Designing a binder for a betaproteobacterial carrier domain-containing protein

The site on this carrier domain-containing protein from Betaproteobacteria mixes hydrophobic side chains with charged residues and loops of polar backbone. A binder has to cover the greasy parts without stranding polar groups away from water. Every structure and binding effect here is a computed estimate, not a measurement.

Target sequence: MKNLAKQIIDEAIDEINADQDASGQIDKSSDTPLLSASSNVDSLALVRLLIAVERLVEEKTGKSVVVVDESAFESEQSPFTTVGALERHIETLLA

Starting binder: RKELRRELRKERLEELIKDLEIIQKYFKKIIKAIAGDDDDDDEDFSELSIEELEKMFEYLAEKSGPELKFRVKLAKQIFEMQLYEAIMAKKKKQ

A model of the two together, with the target as the first chain:
Amino acid sequence: MKNLAKQIIDEAIDEINADQDASGQIDKSSDTPLLSASSNVDSLALVRLLIAVERLVEEKTGKSVVVVDESAFESEQSPFTTVGALERHIETLLA
Amino acid sequence: RKELRRELRKERLEELIKDLEIIQKYFKKIIKAIAGDDDDDDEDFSELSIEELEKMFEYLAEKSGPELKFRVKLAKQIFEMQLYEAIMAKKKKQ
Repeated sequence: MKNLAKQIIDEAIDEINADQDASGQIDKSSDTPLLSASSNVDSLALVRLLIAVERLVEEKTGKSVVVVDESAFESEQSPFTTVGALERHIETLLA
Repeated sequence: RKELRRELRKERLEELIKDLEIIQKYFKKIIKAIAGDDDDDDEDFSELSIEELEKMFEYLAEKSGPELKFRVKLAKQIFEMQLYEAIMAKKKKQ
């Protein structure tokens, strides 16, 4: 019953957390800030997270999708601000 | 042939990550200098400025090509947000 987008994001977070110390751990909660002023997520860690998500989408679906593109950056409601926003963004790409 | 293209793209992504690690080292030196108290100067601080970081990201975008351009833009945006927050936090305490 788990949706695929949630599964992909959880796996990507696990990959990034494996390379991070305790202070750099990314929480899987939907309201965890990622790209926002209140986020404590390291800049490089966030970049690596998004790259890992794109890789996992391709591995699990066989499709090469672009998660990070210019239209997403120009949206007033950026899908990269929290874990939950990213999940919903992936859901729309998978639909 | 599609497998070869996938392997080459993965290699380019790994190279991008390595380049971003180098940029992050300079970025952290700037952040440390901003967060530091009123020390006179730091020659590393004068060698690497906000404008130099922008030039490094511009070069990286050209080097990475169009497929990775937006990933470089994302990284630049994230670094700039964190730099701005460090500057504003220092200013507000004064």

The binder meets the target with its first and third helices. Each trial mutates the working design, the best binder so far, and is compared with it.

1. Does Phe70Lys/Ile78Tyr/Glu85Val strengthen binding? No, predicted binding weakens. Beforehand, these third-helix residues touch target Glu70, the Leu35/Ser43/Leu46 patch and Ala37, respectively. The variant has no reliable pose, so its contacts cannot single out a culprit.

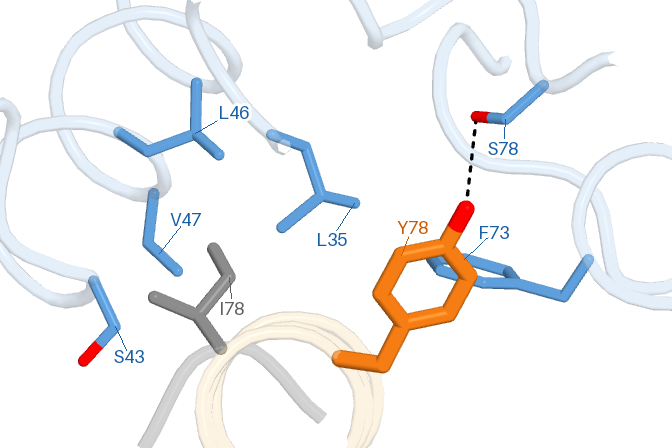
Ile78Tyr near target Leu35, Ser43 and Leu46, with the old side chain gray, the new one orange and target residues blue. Only one of the repeated predictions is pictured each time, with dashes for its possible hydrogen bonds; the description keeps to bonds found in a majority of the models.

2. Is Gln82Leu bad news for binding? Yes, it is predicted to be. Binder Gln82 hydrogen-bonds to target Ser43 and the backbone of Val41. Leucine's side chain can make neither bond, which may be why the variant cannot be placed with confidence.

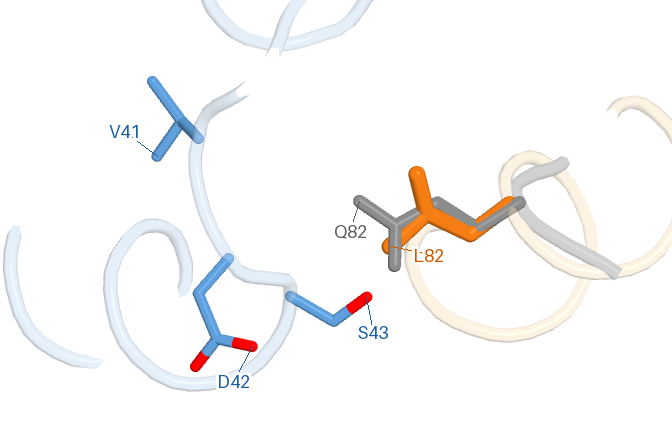
Gln82Leu, laid onto the earlier pose, beside target Val41, Asp42 and Ser43.

3. True or false: does Leu20Ala make a weaker binder? True, by prediction. Leu20, in the binder's first helix, rests on target Leu44. Alanine probably falls short of that hydrophobic contact, and no dependable pose emerges.

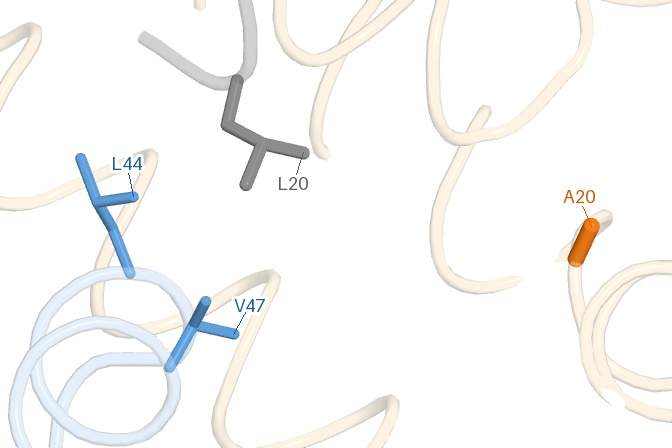
Leu20Ala, laid onto the earlier pose, near target Leu44 and Val47.

4. Does Leu74Ile/Ile78Lys/Phe79Tyr bring tighter binding? No, computed binding falls, and the pose is uncertain. Binder Leu74 originally meets target Leu50 and Val68, while Ile78 and Phe79 flank target Ser43. A lysine charge beside target Leu35 and Leu46 could be costly, but it is not tested alone.

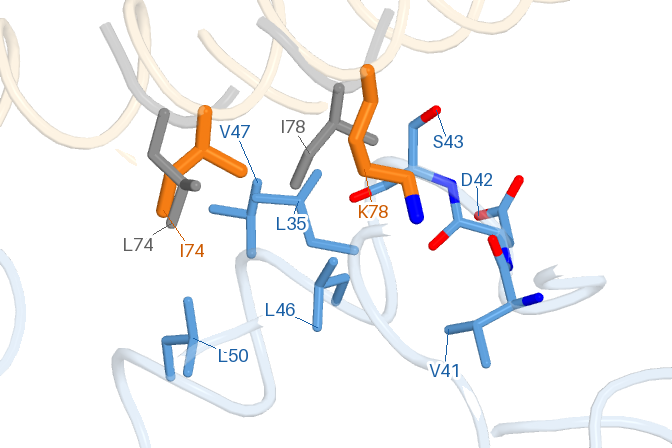
Ile78Lys and Leu74Ile, laid onto the earlier pose, near target Leu35, Leu46 and Leu50.

5. Does Leu20Phe/Phe70Thr/Ile78Leu/Phe79Gln harm binding? Yes, it is expected to. Side chains touching target Leu44, Glu70, Leu35 and Ser43 change size or shape together. With no trustworthy pose, the cause stays open.

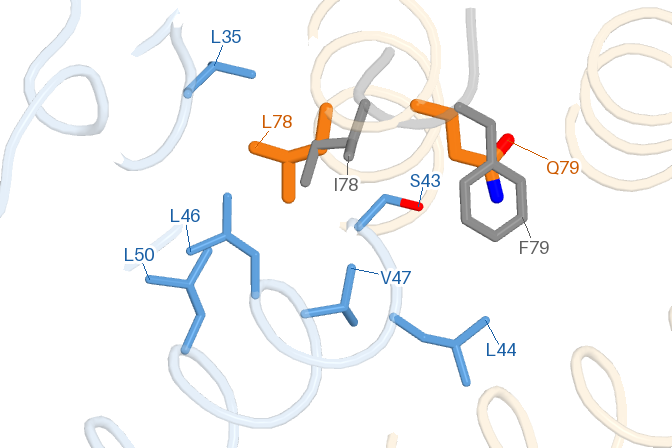
Ile78Leu and Phe79Gln near target Leu35, Ser43 and Leu46.

6. Is it true that Arg71Leu weakens binding? No, predicted binding strengthens. In the third helix, Arg71 touches target Ile51 and forms a salt bridge with Glu54. Leucine instead nestles among target Val47, Ile51 and Val68, a cluster that appears to suit a nonpolar partner. The pose shifts: binder Arg9 takes over the Glu54 bridge, while Gln82 loses its bond to target Ser43. Leu71 joins the working design.

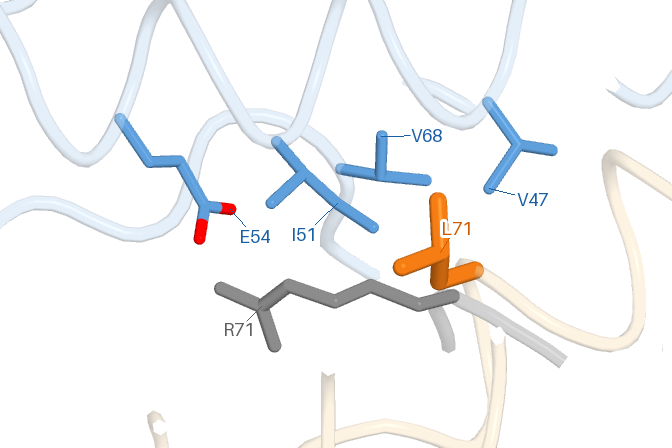
Arg71Leu among target Val47, Ile51, Glu54 and Val68.

7. Does Arg6Asp/Lys73Glu/Leu74Gln improve binding? No, modelled binding weakens. The charge reversals remove binder Arg6's salt bridge to target Glu58 and Lys73's contact with target Phe73. Leu74 lies against target Leu35, Val68 and Phe80, whereas glutamine only grazes Val66 and Val68 in a shifted pose. Any of these losses could matter.

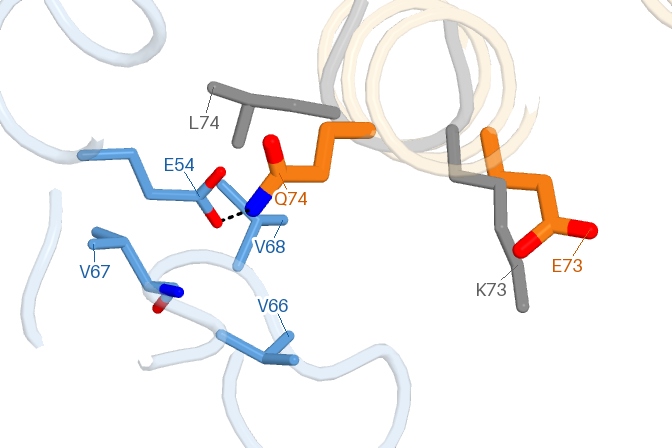
Leu74Gln and Lys73Glu, with the old binder laid onto the new pose, near target Val66 and Val68.

8. Is Phe70Tyr bad for binding? It is predicted to be neither good nor bad. Both rings lie against target Val68, Asp69, Glu70 and Phe73, so the added hydroxyl seems to offer little. The working design keeps phenylalanine.

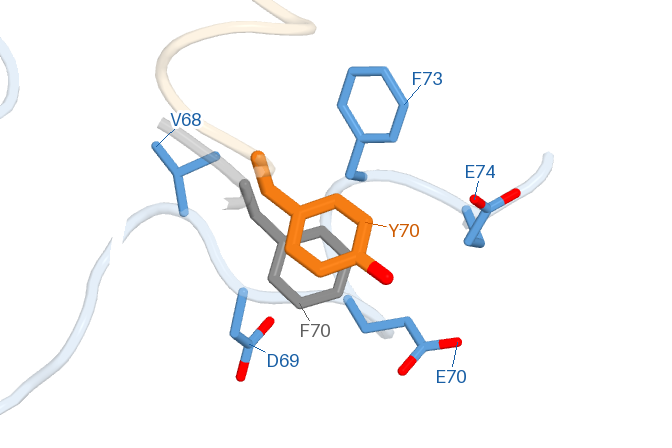
Phe70Tyr beside target Val68, Asp69, Glu70 and Phe73.

9. True or false: does Leu20Ile/Gln24Ile/Leu74Lys loosen binding? True, predicted binding is far weaker, and no convincing pose is found. Binder Leu20 and Gln24 previously touch target Val47 and Leu44. Lysine in Leu74's hydrophobic seat is a plausible cause, although both isoleucines may contribute.

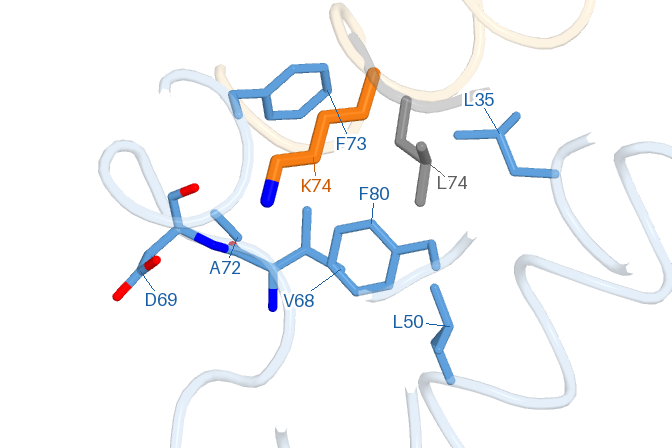
Leu74Lys, laid onto the earlier pose, near target Leu35, Val68 and Phe80.

10. Does Ile17Asp give stronger binding? No, computed binding roughly matches the working design's. In the first helix, Ile17 touches target Leu44, Arg48 and Ile51. Aspartate keeps only Arg48, now with a salt bridge, apparently an even trade. Isoleucine stays.

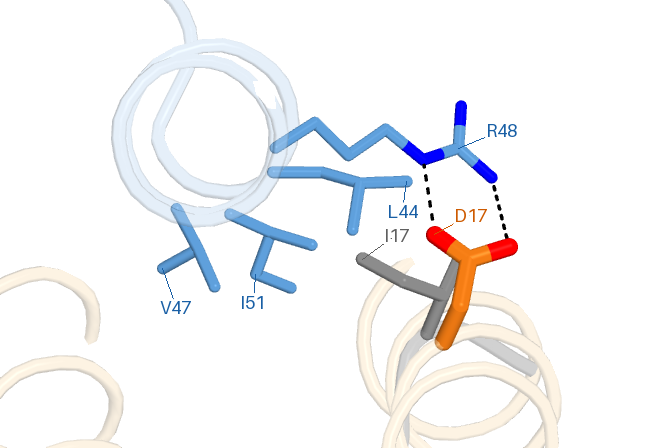
Ile17Asp near target Leu44, Arg48 and Ile51.

11. Is Ile78Gln a setback for binding? No, it is a predicted gain. Glutamine keeps isoleucine's contacts with target Leu35, Ser43 and Leu46 and adds hydrogen bonds to the backbone of Leu34, Ser36 and Val41. Its amide probably satisfies polar loop groups that isoleucine can only cover. Binder Leu74 also gains contact with target Leu46 and Leu50. Gln78 is carried forward.

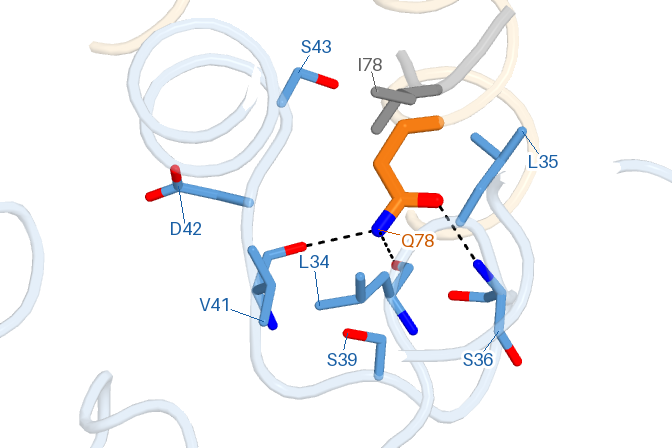
Ile78Gln beside target Leu34, Leu35, Ser36, Val41 and Ser43.

12. Is it true that Leu13Val makes a weaker binder? No, predicted binding barely moves. The smaller first-helix side chain still reaches target Ile51, although binder Ile17 loses touch with that residue. Valine is not adopted.

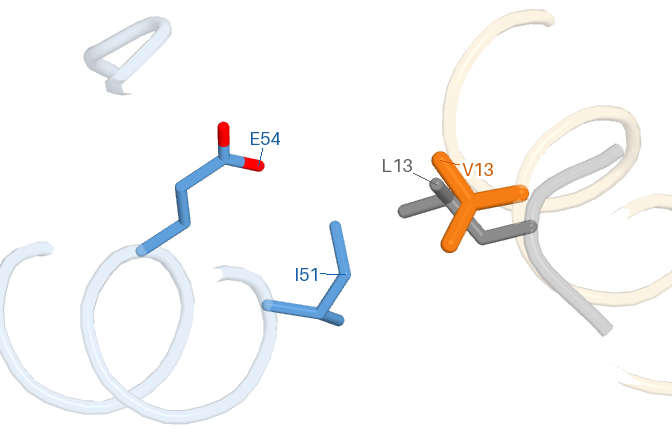
Leu13Val near target Ile51 and Glu54.

13. Does Leu13Tyr/Gln24Lys/Gln78Leu tighten binding? No, modelled binding is about the same. Leu78 preserves the packing but gives up glutamine's bonds to the target backbone. Meanwhile Tyr13 adds a hydrogen bond to target Glu54, and Lys24 a salt bridge to target Asp42. Gains may offset losses, and none of these mutations is kept.

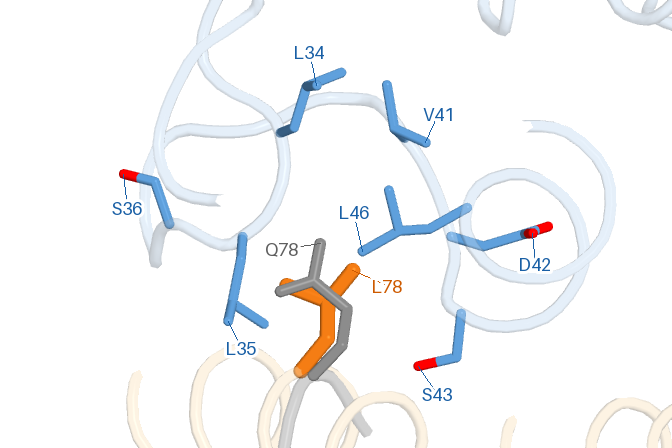
Gln78Leu beside target Leu35, Asp42, Ser43 and Leu46.

14. Does Ala61Leu/Met81Leu hurt binding? No, it is expected to help. Position 61, in the binder's second helix, has no lasting target contact either way, and Leu81 touches target Leu35, Ser36 and Ala37 just as methionine does. The contacts do not explain the gain. Both mutations enter the working design.

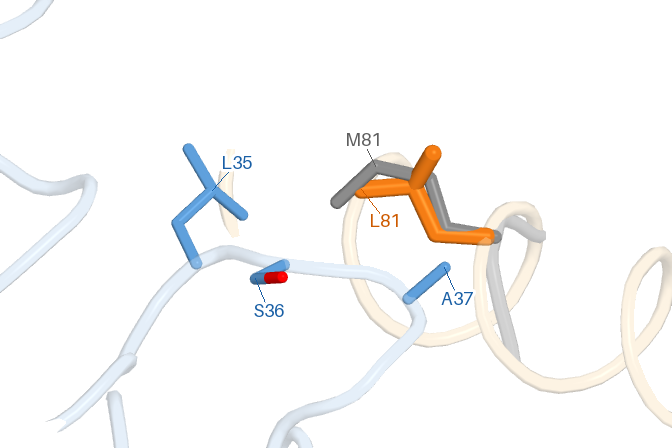
Met81Leu against target Leu35, Ser36 and Ala37.

15. True or false: does Gln24Asn/Glu54Leu/Lys63Glu/Gln77Met reduce binding? False, the prediction hardly changes. Asn24 hydrogen-bonds to target Asp42 in place of glutamine's bond to the Leu44 backbone. Met77 touches target Leu35 as before, and binder positions 54 and 63 remain off the interface. The set is dropped.

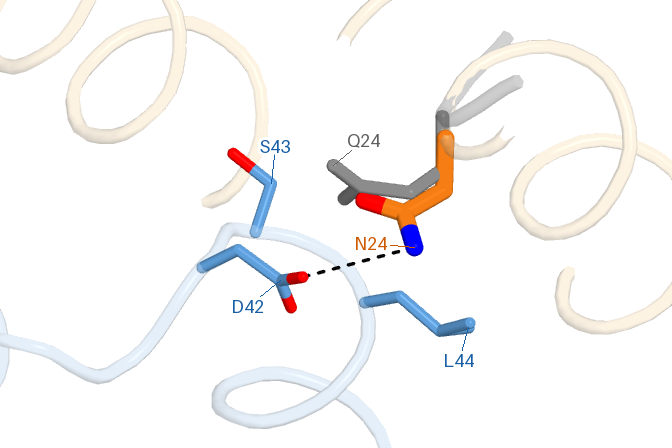
Gln24Asn beside target Asp42, Ser43 and Leu44.

16. Does Leu13Arg/Phe27Glu/Phe57Tyr/Phe70Pro strengthen binding? Yes, stronger binding is predicted. Arg13 keeps the contact with target Ile51 and replaces binder Arg9 in the bridge to target Glu54. Glu27 newly hydrogen-bonds to target Ser43, which Tyr57 just brushes. Pro70, near the start of the third helix where proline is readily tolerated, retains the ring's contacts. The polar additions may help, but none is isolated, and all four mutations are kept.

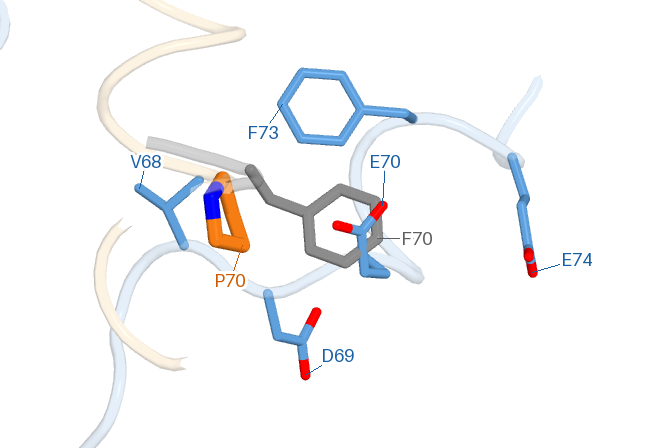
Phe70Pro beside target Val68, Asp69, Glu70 and Phe73.

17. Is Tyr57Phe/Pro70Trp/Leu74Arg/Ala75Leu bad news for binding? Yes, computed binding is far worse. Leu74's packing against target Leu35, Leu46, Val68, Phe73 and Phe80 gives way to an arginine hydrogen bond with Ser43. The pose shifts, Trp70 moves toward target Leu35, and binder positions 57 and 75 lose their light contacts. Added bulk and charge probably disrupt the hydrophobic fit.

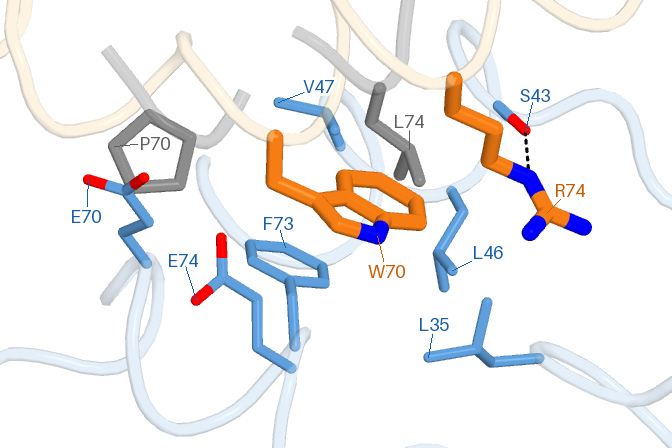
Pro70Trp and Leu74Arg, with the old binder laid onto the new pose, near target Leu35, Ser43 and Phe73.

18. Is it true that Gln24Asn/Asp41Ala/Lys90Tyr weakens binding? No, predicted binding improves. Asn24 repeats glutamine's hydrogen bond to target Asp42 and contact with Leu44, while binder positions 41 and 90 make no steady contact. Binder Gln78 and Gln82 gain packing against target Asp42 and Ala37, but the source of the improvement is unclear. All three mutations are retained.

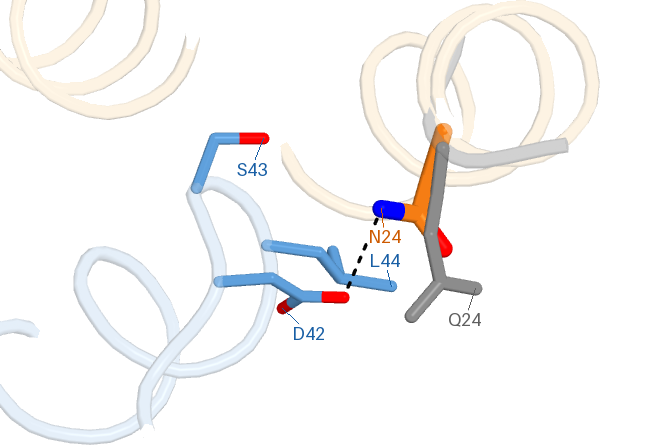
Gln24Asn near target Asp42, Ser43 and Leu44.

The design from trial 18 is the best overall, with a confidently modelled interface and far better predicted binding than the start.

Final binder: RKELRRELRKERREELIKDLEIINKYEKKIIKAIAGDDDDADEDFSELSIEELEKMYEYLLEKSGPELKPLVKLAKQQFELQLYEAIMAYKKKQ

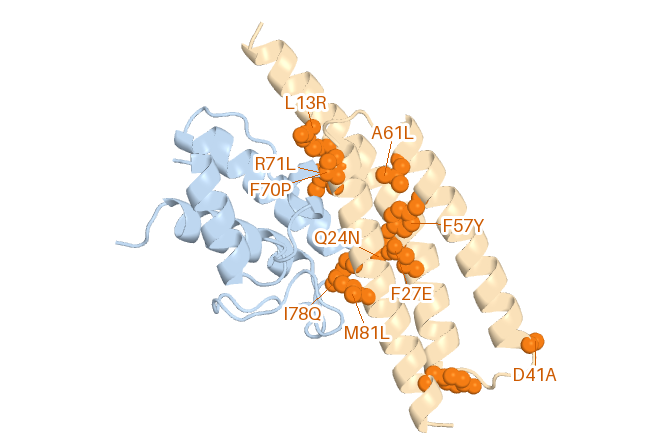
The final complex, with the target pale blue, the binder pale orange and side chains that differ from the start as orange spheres.

The predictions favor a hydrophobic center: binder Leu71 against target Val47, Leu50, Ile51 and Val68, and binder Leu74 against target Leu35, Leu46, Val68, Phe73 and Phe80. Binder Leu20 covers target Val47 nearby. At the target's loop from Leu34 to Val41, they favor glutamines at binder positions 78 and 82 that can hydrogen-bond to backbone, with Leu81 packing alongside. Leu71 and Gln78 are the gains established by single mutations.

Around this center, the preferred design pairs binder Arg6, Arg13 and Lys73 with target Glu58, Glu54 and Glu70, and binder Asn24 and Glu27 with target Asp42 and Ser43, though none is tested alone. Binder positions 13, 17 and 70 accept some variety. The predictions argue against shrinking Leu20, removing the amide of Gln82, or putting polar or charged side chains at position 74, although that last warning rests on combined mutations.